The starting design is a 114-residue nanobody against a polymerase beta nucleotidyltransferase domain-containing protein from Candidatus Methanofastidiosa. All structures and outcomes here are model predictions, not experimental results.

Target: MSDPLIDKFQKEAVPIIIKEFKPNRLILFGSRIKGNVRADSDIDVILISPFFENIKSVNRMSIFLKKVPFKKHIDYLCYTNEEFNIIQEESGIIQSALKNSLDVEV

Starting design: QVQLVESGGGLVQAEGSLRLSCLVSGDIFDPYVLGWYRQAPGKQREFVARIYSDGDTRYADSVRGRFTISKDNSKKTLYLQMGSLQPEDTAVYYCRLYFYRTYWGQGTQVTVSS

Co-folded model of the target and the binder:
């Protein structure tokens, strides 16, 4: 029915993400969303939030990891709305990810 | 076992006002996010407004200054006060709740005549 790691992420990480970043969008993608799941597969995450507007992109992952403790491996892509509007038009990798993604409506 | 029931929709003249209500039933006392979305005929459902558990609010640009979201935790009710209504606001309005997962109401129709 549901993926146990996705369920754990939604119960443990998403409430913290909402509190700390108040995101406009939180998008899960990658093999776990496509259904080709191994037990050791990571969760791939796109986080879109105005929180990052004055934060250089190189610093965003460390800020996220300090604020959101989660025991499993999570791959993060952190954007502002303006940045994401641009990259979803310009990046084939992002476009491919979005074809089979889960938008967590936060 | 969570249900969201919207009410307060109807037909209203342009520049008029409506207040939508959403009653939350079930064992949820302080959801992380409550919100309103809307869907006009032939269009995708779009964000309107949300309120977080700490009381912070966010609005779509198209409704900012005209709509006000609020909640009453004692009545388990979410509100949307809609003012300066225009025909473009015509849509089915959906109540939405996030508490570990997303819950949706069945919607209430708002029709704004010119």
């Amino acid at each position: 029915m549901s993926d146990p790691l996705i369920d754990k992420f939604q119960k443990e990480a998403v409430p913290i993400i909402i509190k700390e970043f108040k995101p406009n969008r939180l998008i899960l993608f990658g093999s776990r969303i496509k259904g080709n799941v191994r037990a050791d597969s990571d969760i791939d995450v796109i986080l879109i939030s105005p929180f990052f507007e004055n934060i250089k992109s190189v610093n965003r992952m460390s800020i996220f990891l300090k604020k959101v403790p989660f025991k499993k491996h999570i791959d993060y892509l952190c954007y502002t709305n303006e940045e994401f509007n641009i990259i979803q038009e310009e990046s084939g990798i992002i476009q491919s990810a979005l074809k089979n993604s889960l938008d967590v409506e936060v | 076992q969570v249900q969201l029931v919207e009410s307060g929709g109807g037909l209203v003249q342009a520049e008029g006002s409506l207040r939508l209500s959403c009653l939350v039933s079930g064992d949820i006392f302080d959801p992380y996010v409550l919100g309103w979305y809307r869907q006009a005929p032939g269009k995708q459902r779009e964000f309107v407004a949300r309120i977080y558990s700490d009381g912070d609010t966010r609005y779509a640009d198209s409704v900012r200054g005209r709509f006000t979201i609020s909640k009453d935790n004692s009545k388990k009710t979410l509100y949307l006060q809609m003012g300066s209504l225009q025909p473009e606001d015509t849509a089915v309005y959906y109540c939405r709740l996030y508490f570990y997962r997303t819950y949706w109401g069945q919607g209430t129709q708002v029709t704004v005549s010119s």

Numbering is sequential along each chain, not by an antibody scheme. The binder sits across a target helix (Lys11, Val14, Pro15, Ile18), the following loop (Lys22) and the C-terminal tail (Val104 to Val106).

In CDR1, Tyr32 rests on target Pro15 and Val33 on Ile18. In CDR2, Tyr52 lies against target Ile18 and Lys22, Asp54 and Asp56 form salt bridges with Lys22, and Arg50 hydrogen-bonds to the Val106 backbone. In CDR3, Arg96 pairs with target Glu105, Tyr98 covers Val14, Ile18 and Val104, and Tyr100 meets Lys11 and Pro15.

Each design is compared with the reference, the best so far.

## Design 1: Arg96Pro

With Arg96Pro applied, predicted binding is reduced. Arg96 offers target Glu105 a salt bridge and a backbone hydrogen bond. Proline can supply neither and may distort the base of CDR3. The complex cannot be placed reliably.

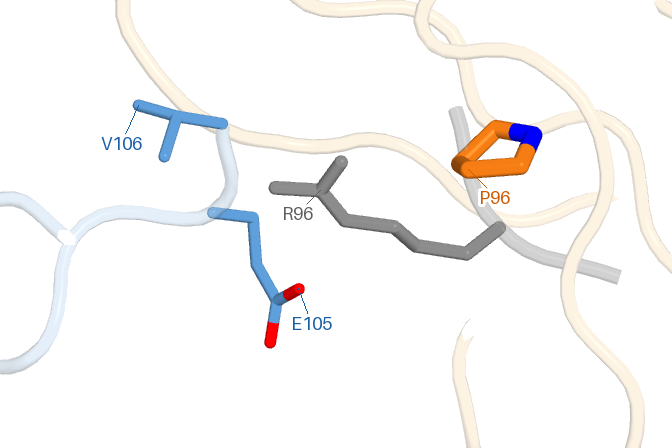
Arg96Pro beside target Glu105 and Val106, with the old side chain gray, the new one orange and target residues blue. Only one of the repeated predictions is pictured each time, with dashes for its possible hydrogen bonds; the discussion ignores those that don't recur across predictions.

## Design 2: Tyr52Pro, Thr102Tyr

If Tyr52Pro and Thr102Tyr are made, the binder is expected to bind worse. The first removes the ring against target Ile18 and Lys22; the second adds bulk where CDR3 grazes Glu105. The pose becomes uncertain, and either edit could be responsible.

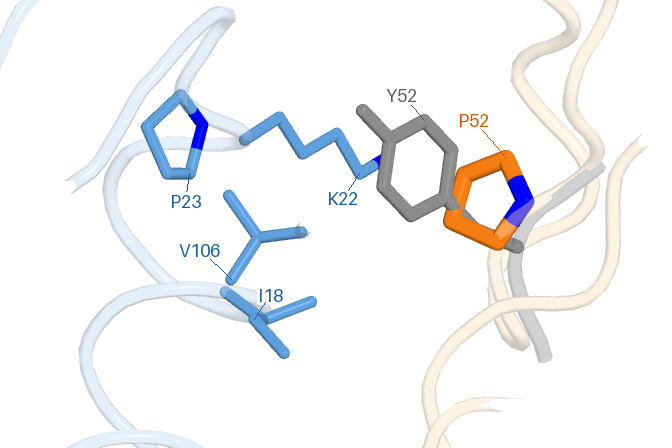
Tyr52Pro overlaid on the earlier pose, near target Ile18, Lys22, Pro23 and Val106.

## Design 3: Tyr32His, Tyr100His

The predicted affinity conferred by Tyr32His and Tyr100His exceeds that of the reference. His32 keeps target Pro15 and adds Ile18, while His100 keeps Lys11 and leaves Pro15. Binder Thr102 gains a hydrogen bond to the target's Val104 backbone, and framework Trp104 gains one to Glu105. The smaller rings may seat the binder better. Both edits carry forward.

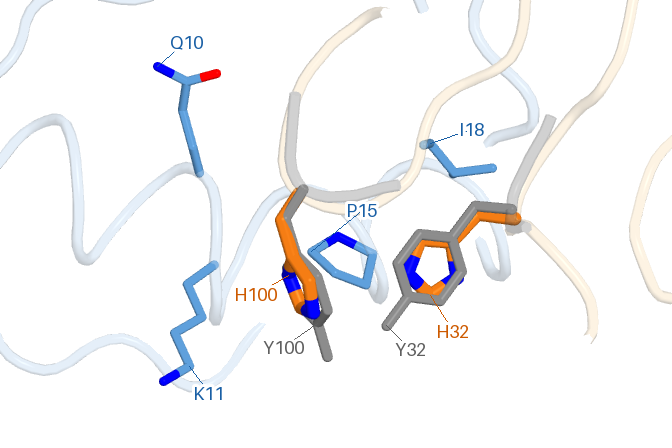
Tyr32His and Tyr100His with target Gln10, Lys11, Pro15 and Ile18.

## Design 4: Tyr52Trp, Asp56Lys

Tyr52Trp and Asp56Lys bring a large predicted loss in binding. No dependable pose emerges. Tryptophan may crowd target Ile18 and Lys22, and lysine replaces a salt-bridge partner of Lys22 with a like charge. Their effects are not separated.

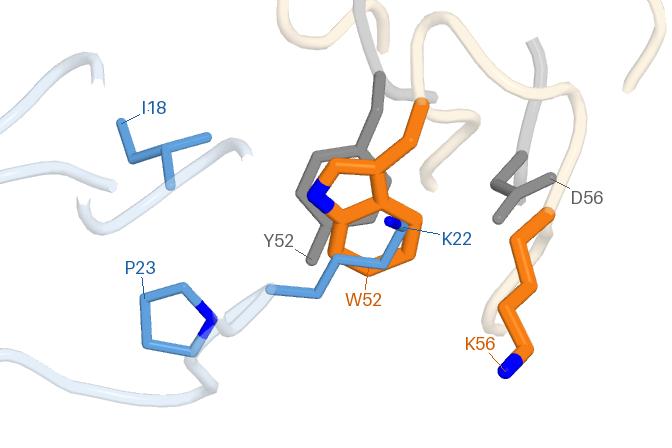
Tyr52Trp and Asp56Lys near target Ile18, Lys22 and Pro23.

## Design 5: Tyr52Thr, His100Ser

With Tyr52Thr and His100Ser applied, modelled binding falls sharply. The rings lying on target Ile18, Lys22 and Lys11 give way to short hydroxyl side chains that probably cannot cover the same surface. The binding mode is unresolved.

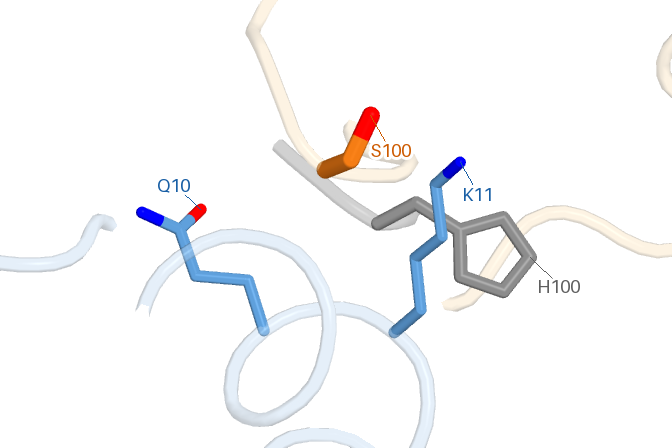
His100Ser near target Gln10 and Lys11.

## Design 6: Tyr98Ser, Thr102Tyr

If Tyr98Ser and Thr102Tyr are made, binding is predicted to be much worse. In the reference, Tyr98 covers target Val14, Ile18, Val104 and Val106 and hydrogen-bonds to the Gln10 backbone, while Thr102 bonds to the tail's backbone. Serine likely leaves a cavity, and tyrosine may crowd the tail. Docking is unreliable.

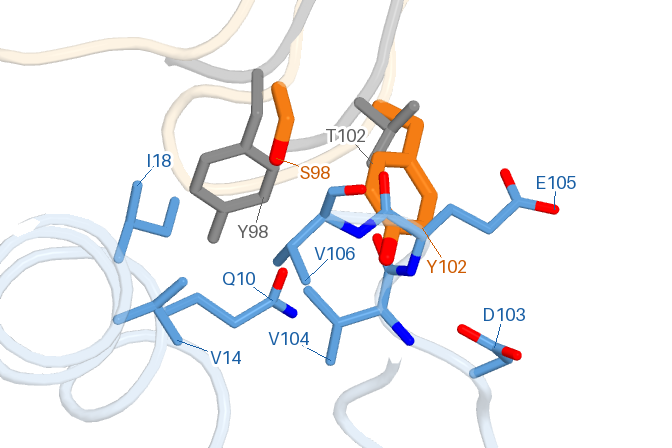
Tyr98Ser and Thr102Tyr overlaid on the earlier pose, with target Gln10, Val14, Ile18 and Asp103 to Val106.

## Design 7: Tyr52Gln

The computed affinity with Tyr52Gln trails the reference by far. This edit alone unsettles the pose. A flexible amide seems a poor substitute for a flat ring against target Ile18 and the aliphatic stem of Lys22.

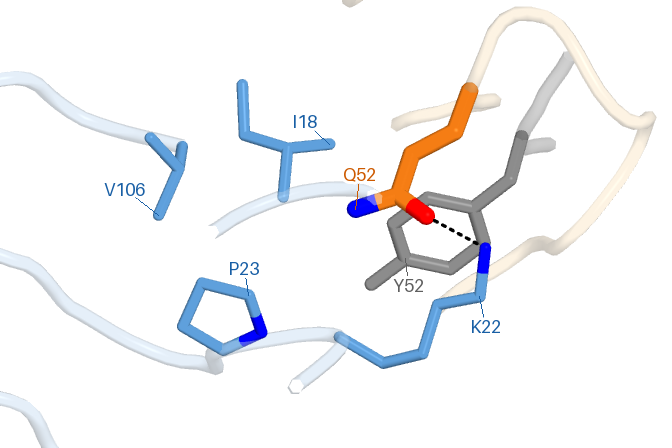
Tyr52Gln near target Ile18, Lys22, Pro23 and Val106.

## Design 8: Thr102Gly

Thr102Gly comes with a large predicted loss, and no convincing complex forms. Thr102 lies against target Glu105 and hydrogen-bonds to the backbone of Val104 and Glu105. Glycine removes the side chain and may loosen this stretch of CDR3.

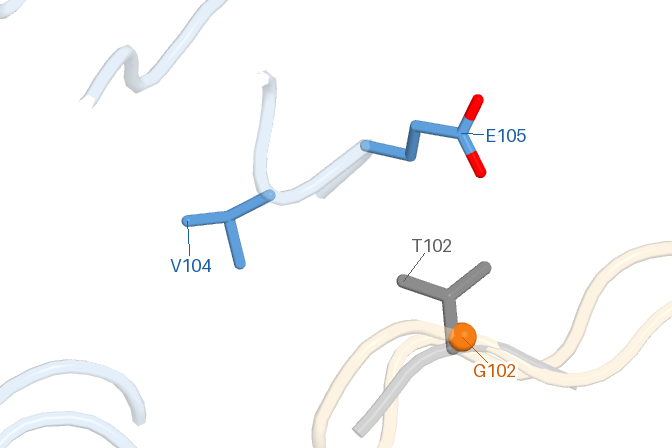
Thr102Gly overlaid on the earlier pose, beside target Val104 and Glu105.

## Design 9: His32Asp

With His32Asp applied, predicted binding is greatly enhanced. Asp32 touches target Pro15 and Ile18, just as histidine does, and neighbouring binder Val33 regains Ile18. The contacts do not explain so large a gain, though a shorter side chain may let CDR1 settle better. Asp32 joins the reference.

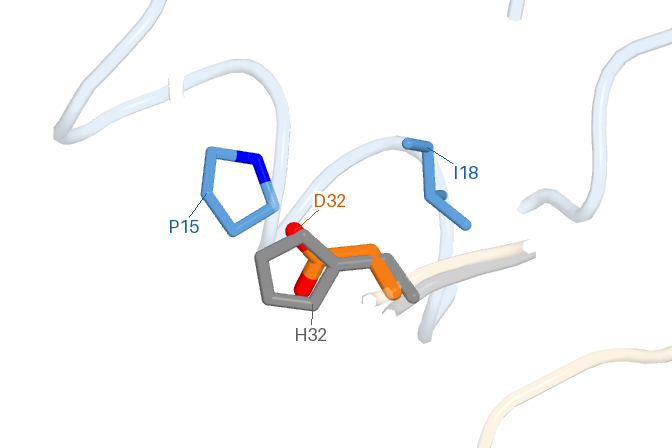
His32Asp against target Pro15 and Ile18.

## Design 10: His100Asp

If His100Asp is made, the binder is expected to bind much worse. Despite its complementary charge, Asp100 loses target Lys11 and finds no stable partner. Binder Tyr98 picks up Pro15, but Asp32 and Val33 lose their helix contacts. Packing on Lys11 appears more useful here than an opposite charge.

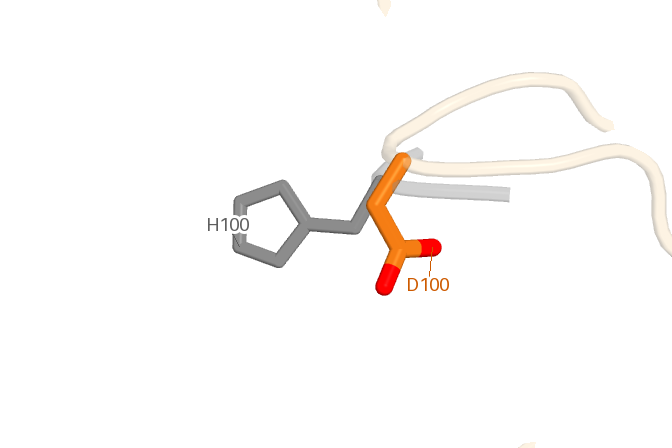
His100Asp with the old binder overlaid on the new pose, and no target residue close enough to draw.

## Design 11: Arg50Trp, Tyr98His

The predicted affinity conferred by Arg50Trp and Tyr98His falls far below the reference. Arg50 only brushes target Pro23, Asn24 and Val106, and tryptophan adds rigid bulk there. Histidine shrinks the ring on the hydrophobic patch. Without a trustworthy pose, neither can be singled out.

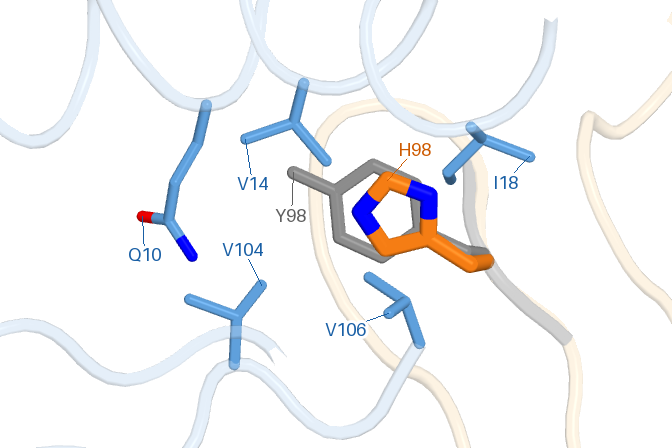
Tyr98His overlaid on the earlier pose, with target Gln10, Val14, Ile18, Val104 and Val106.

## Design 12: Asp32Tyr, Thr102Ser

Asp32Tyr and Thr102Ser lead to a large modelled loss. Tyr32 keeps target Pro15 but not Ile18. Ser102 lacks the bond to the Val104 backbone and only skims Glu105. Binder Tyr98 loses target Gln10 and Val106, and binder Trp104 its bond to Glu105. Either edit could drive this loosening.

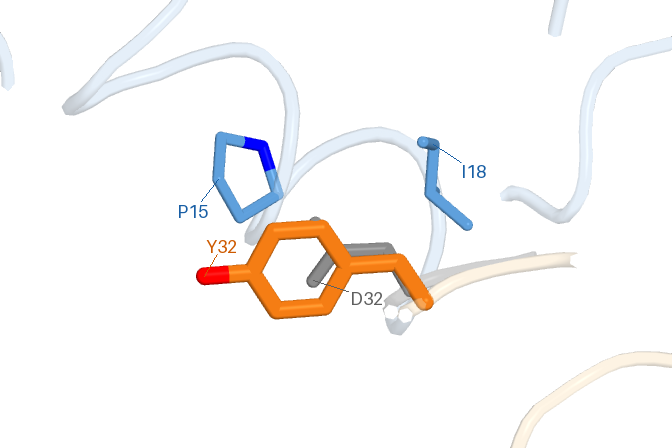
Asp32Tyr beside target Pro15 and Ile18.

## Design 13: Val33Tyr, Arg58Phe

With Val33Tyr and Arg58Phe applied, predicted binding is strongly reduced and the pose is indeterminate. Tyrosine may not fit where Val33 meets target Ile18. CDR2 Arg58 has only a glancing contact with Lys22, but its replacement could also contribute.

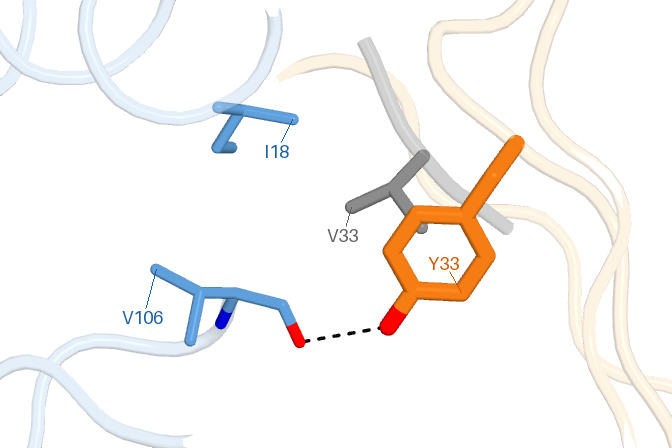
Val33Tyr near target Ile18 and Val106.

## Design 14: Tyr98His

If Tyr98His is made alone, computed binding is much worse. His98 keeps target Val14 and Ile18 and adds Pro15, but loses Val104, Val106 and the Gln10 hydrogen bond. Binder Arg50 gains Val106, while binder Thr102 and Trp104 lose contacts with Glu105. Histidine seems too small and polar to bridge helix and tail.

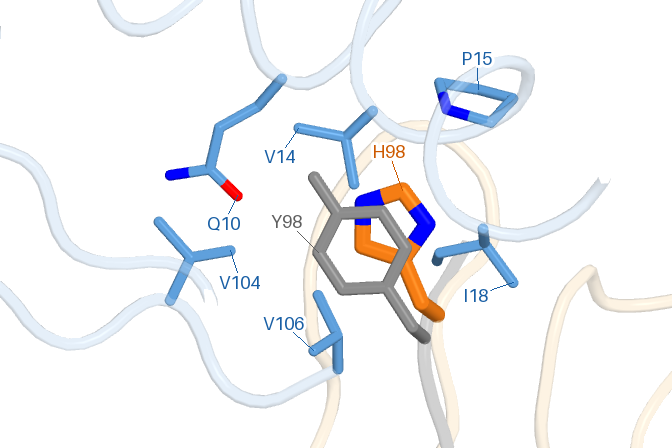
Tyr98His among target Gln10, Val14, Pro15, Ile18, Val104 and Val106.

## Design 15: His100Tyr

The predicted affinity conferred by His100Tyr trails that of the reference. The restored tyrosine touches target Pro15 as well as Lys11, so the contacts do not explain the decline. The comparison does isolate a preference for histidine here, at least alongside Asp32.

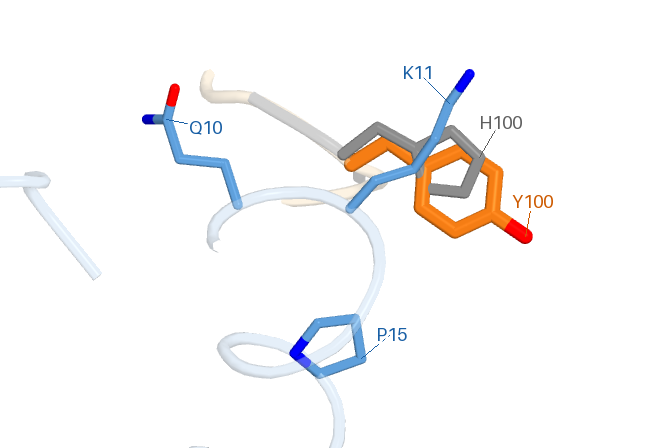
His100Tyr with target Gln10, Lys11 and Pro15.

## Design 16: Arg96Tyr

Arg96Tyr brings a predicted gain in binding. Tyr96 gives up arginine's hydrogen bond to the target's Glu105 backbone, keeps the one to Val106, and lies against both residues. Binder Val33 and Arg50 now engage Val106, and framework Tyr37 meets Glu105. Binder Thr102 loses its Val104 bond and Glu105 packing, and binder Trp104 its Glu105 bond. Broader packing around the tail plausibly outweighs these losses. Tyr96 carries forward.

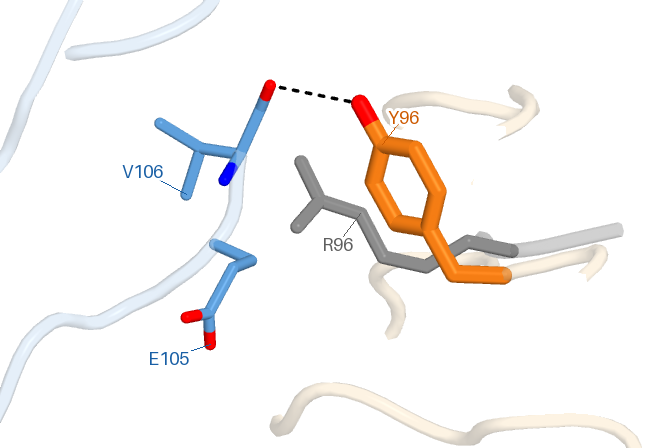
Arg96Tyr against target Glu105 and Val106.

## Design 17: Asp56Tyr, Tyr98Glu

With Asp56Tyr and Tyr98Glu applied, binding is expected to drop steeply. One edit removes a salt bridge to target Lys22; the other puts a charge on the hydrophobic patch around Val14 and Ile18. Either could explain why no settled pose appears.

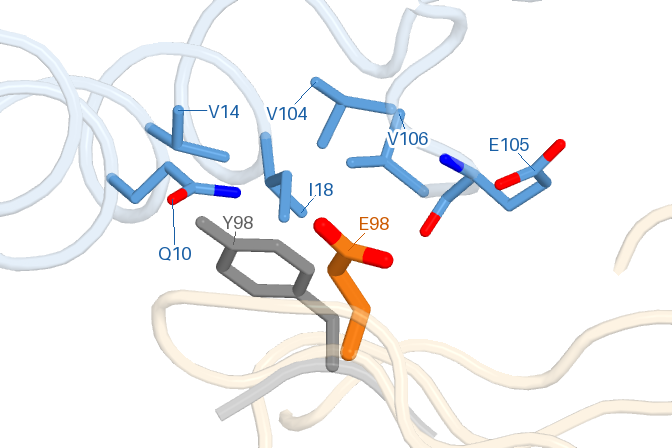
Tyr98Glu overlaid on the earlier pose, with target Gln10, Val14, Ile18 and Val104 to Val106.

## Design 18: Thr102Ser

If Thr102Ser is made, predicted binding is far worse. Serine preserves the hydrogen bond to the target's Glu105 backbone, though binder Tyr98 loses Val106. This hardly accounts for the size of the loss. Threonine's branched side chain may help hold CDR3 in shape.

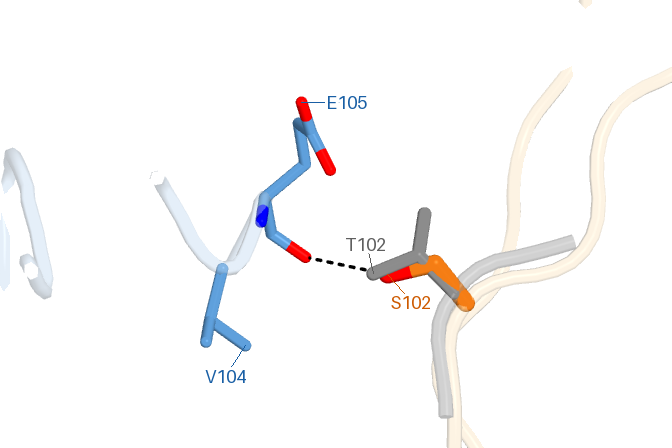
Thr102Ser beside target Val104 and Glu105.

## Final design

Design 16 is the best overall, carrying Tyr32Asp, Arg96Tyr and Tyr100His. Its predicted binding is far better than the start's, and its interface is modelled with confidence.

Final sequence: QVQLVESGGGLVQAEGSLRLSCLVSGDIFDPDVLGWYRQAPGKQREFVARIYSDGDTRYADSVRGRFTISKDNSKKTLYLQMGSLQPEDTAVYYCYLYFHRTYWGQGTQVTVSS

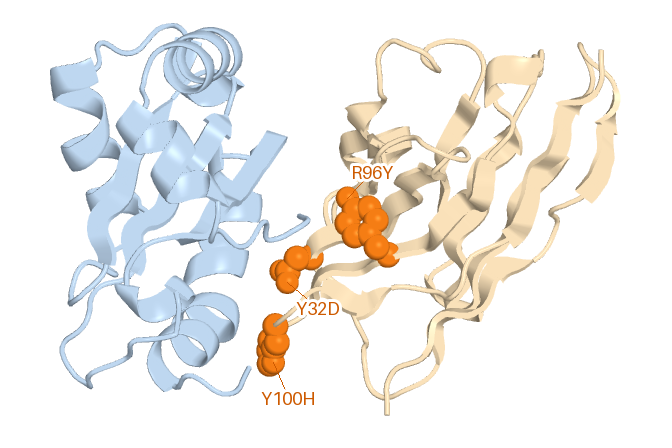
The final complex, with the target pale blue, the binder pale orange and side chains that differ from the start as orange spheres.

## What the target wants

The predictions favor tyrosines at three binder positions. Tyr98 bridges the hydrophobic faces of the target's helix and tail and bonds to the Gln10 backbone. Tyr52 covers target Ile18 and Lys22. Tyr96 lies along target Glu105 and Val106, outperforming arginine; framework Arg45 supplies a salt bridge to Glu105.

Along the helix, they favor compact Asp32 against target Pro15 and Ile18, and His100 against Lys11. At the tail, they favor Thr102, even over serine. Binder Asp54 and Asp56 remain paired with target Lys22, and Val33 and Arg50 with Val106, although no single edit tests these four.

The predictions argue against proline at binder position 96, aspartate at 100, trimming Thr102, and smaller or more polar replacements for Tyr52 and Tyr98. Added bulk at 33, 50, 52 or 102 and loss of the charge at 56 also fare poorly, but are seen only alongside other edits.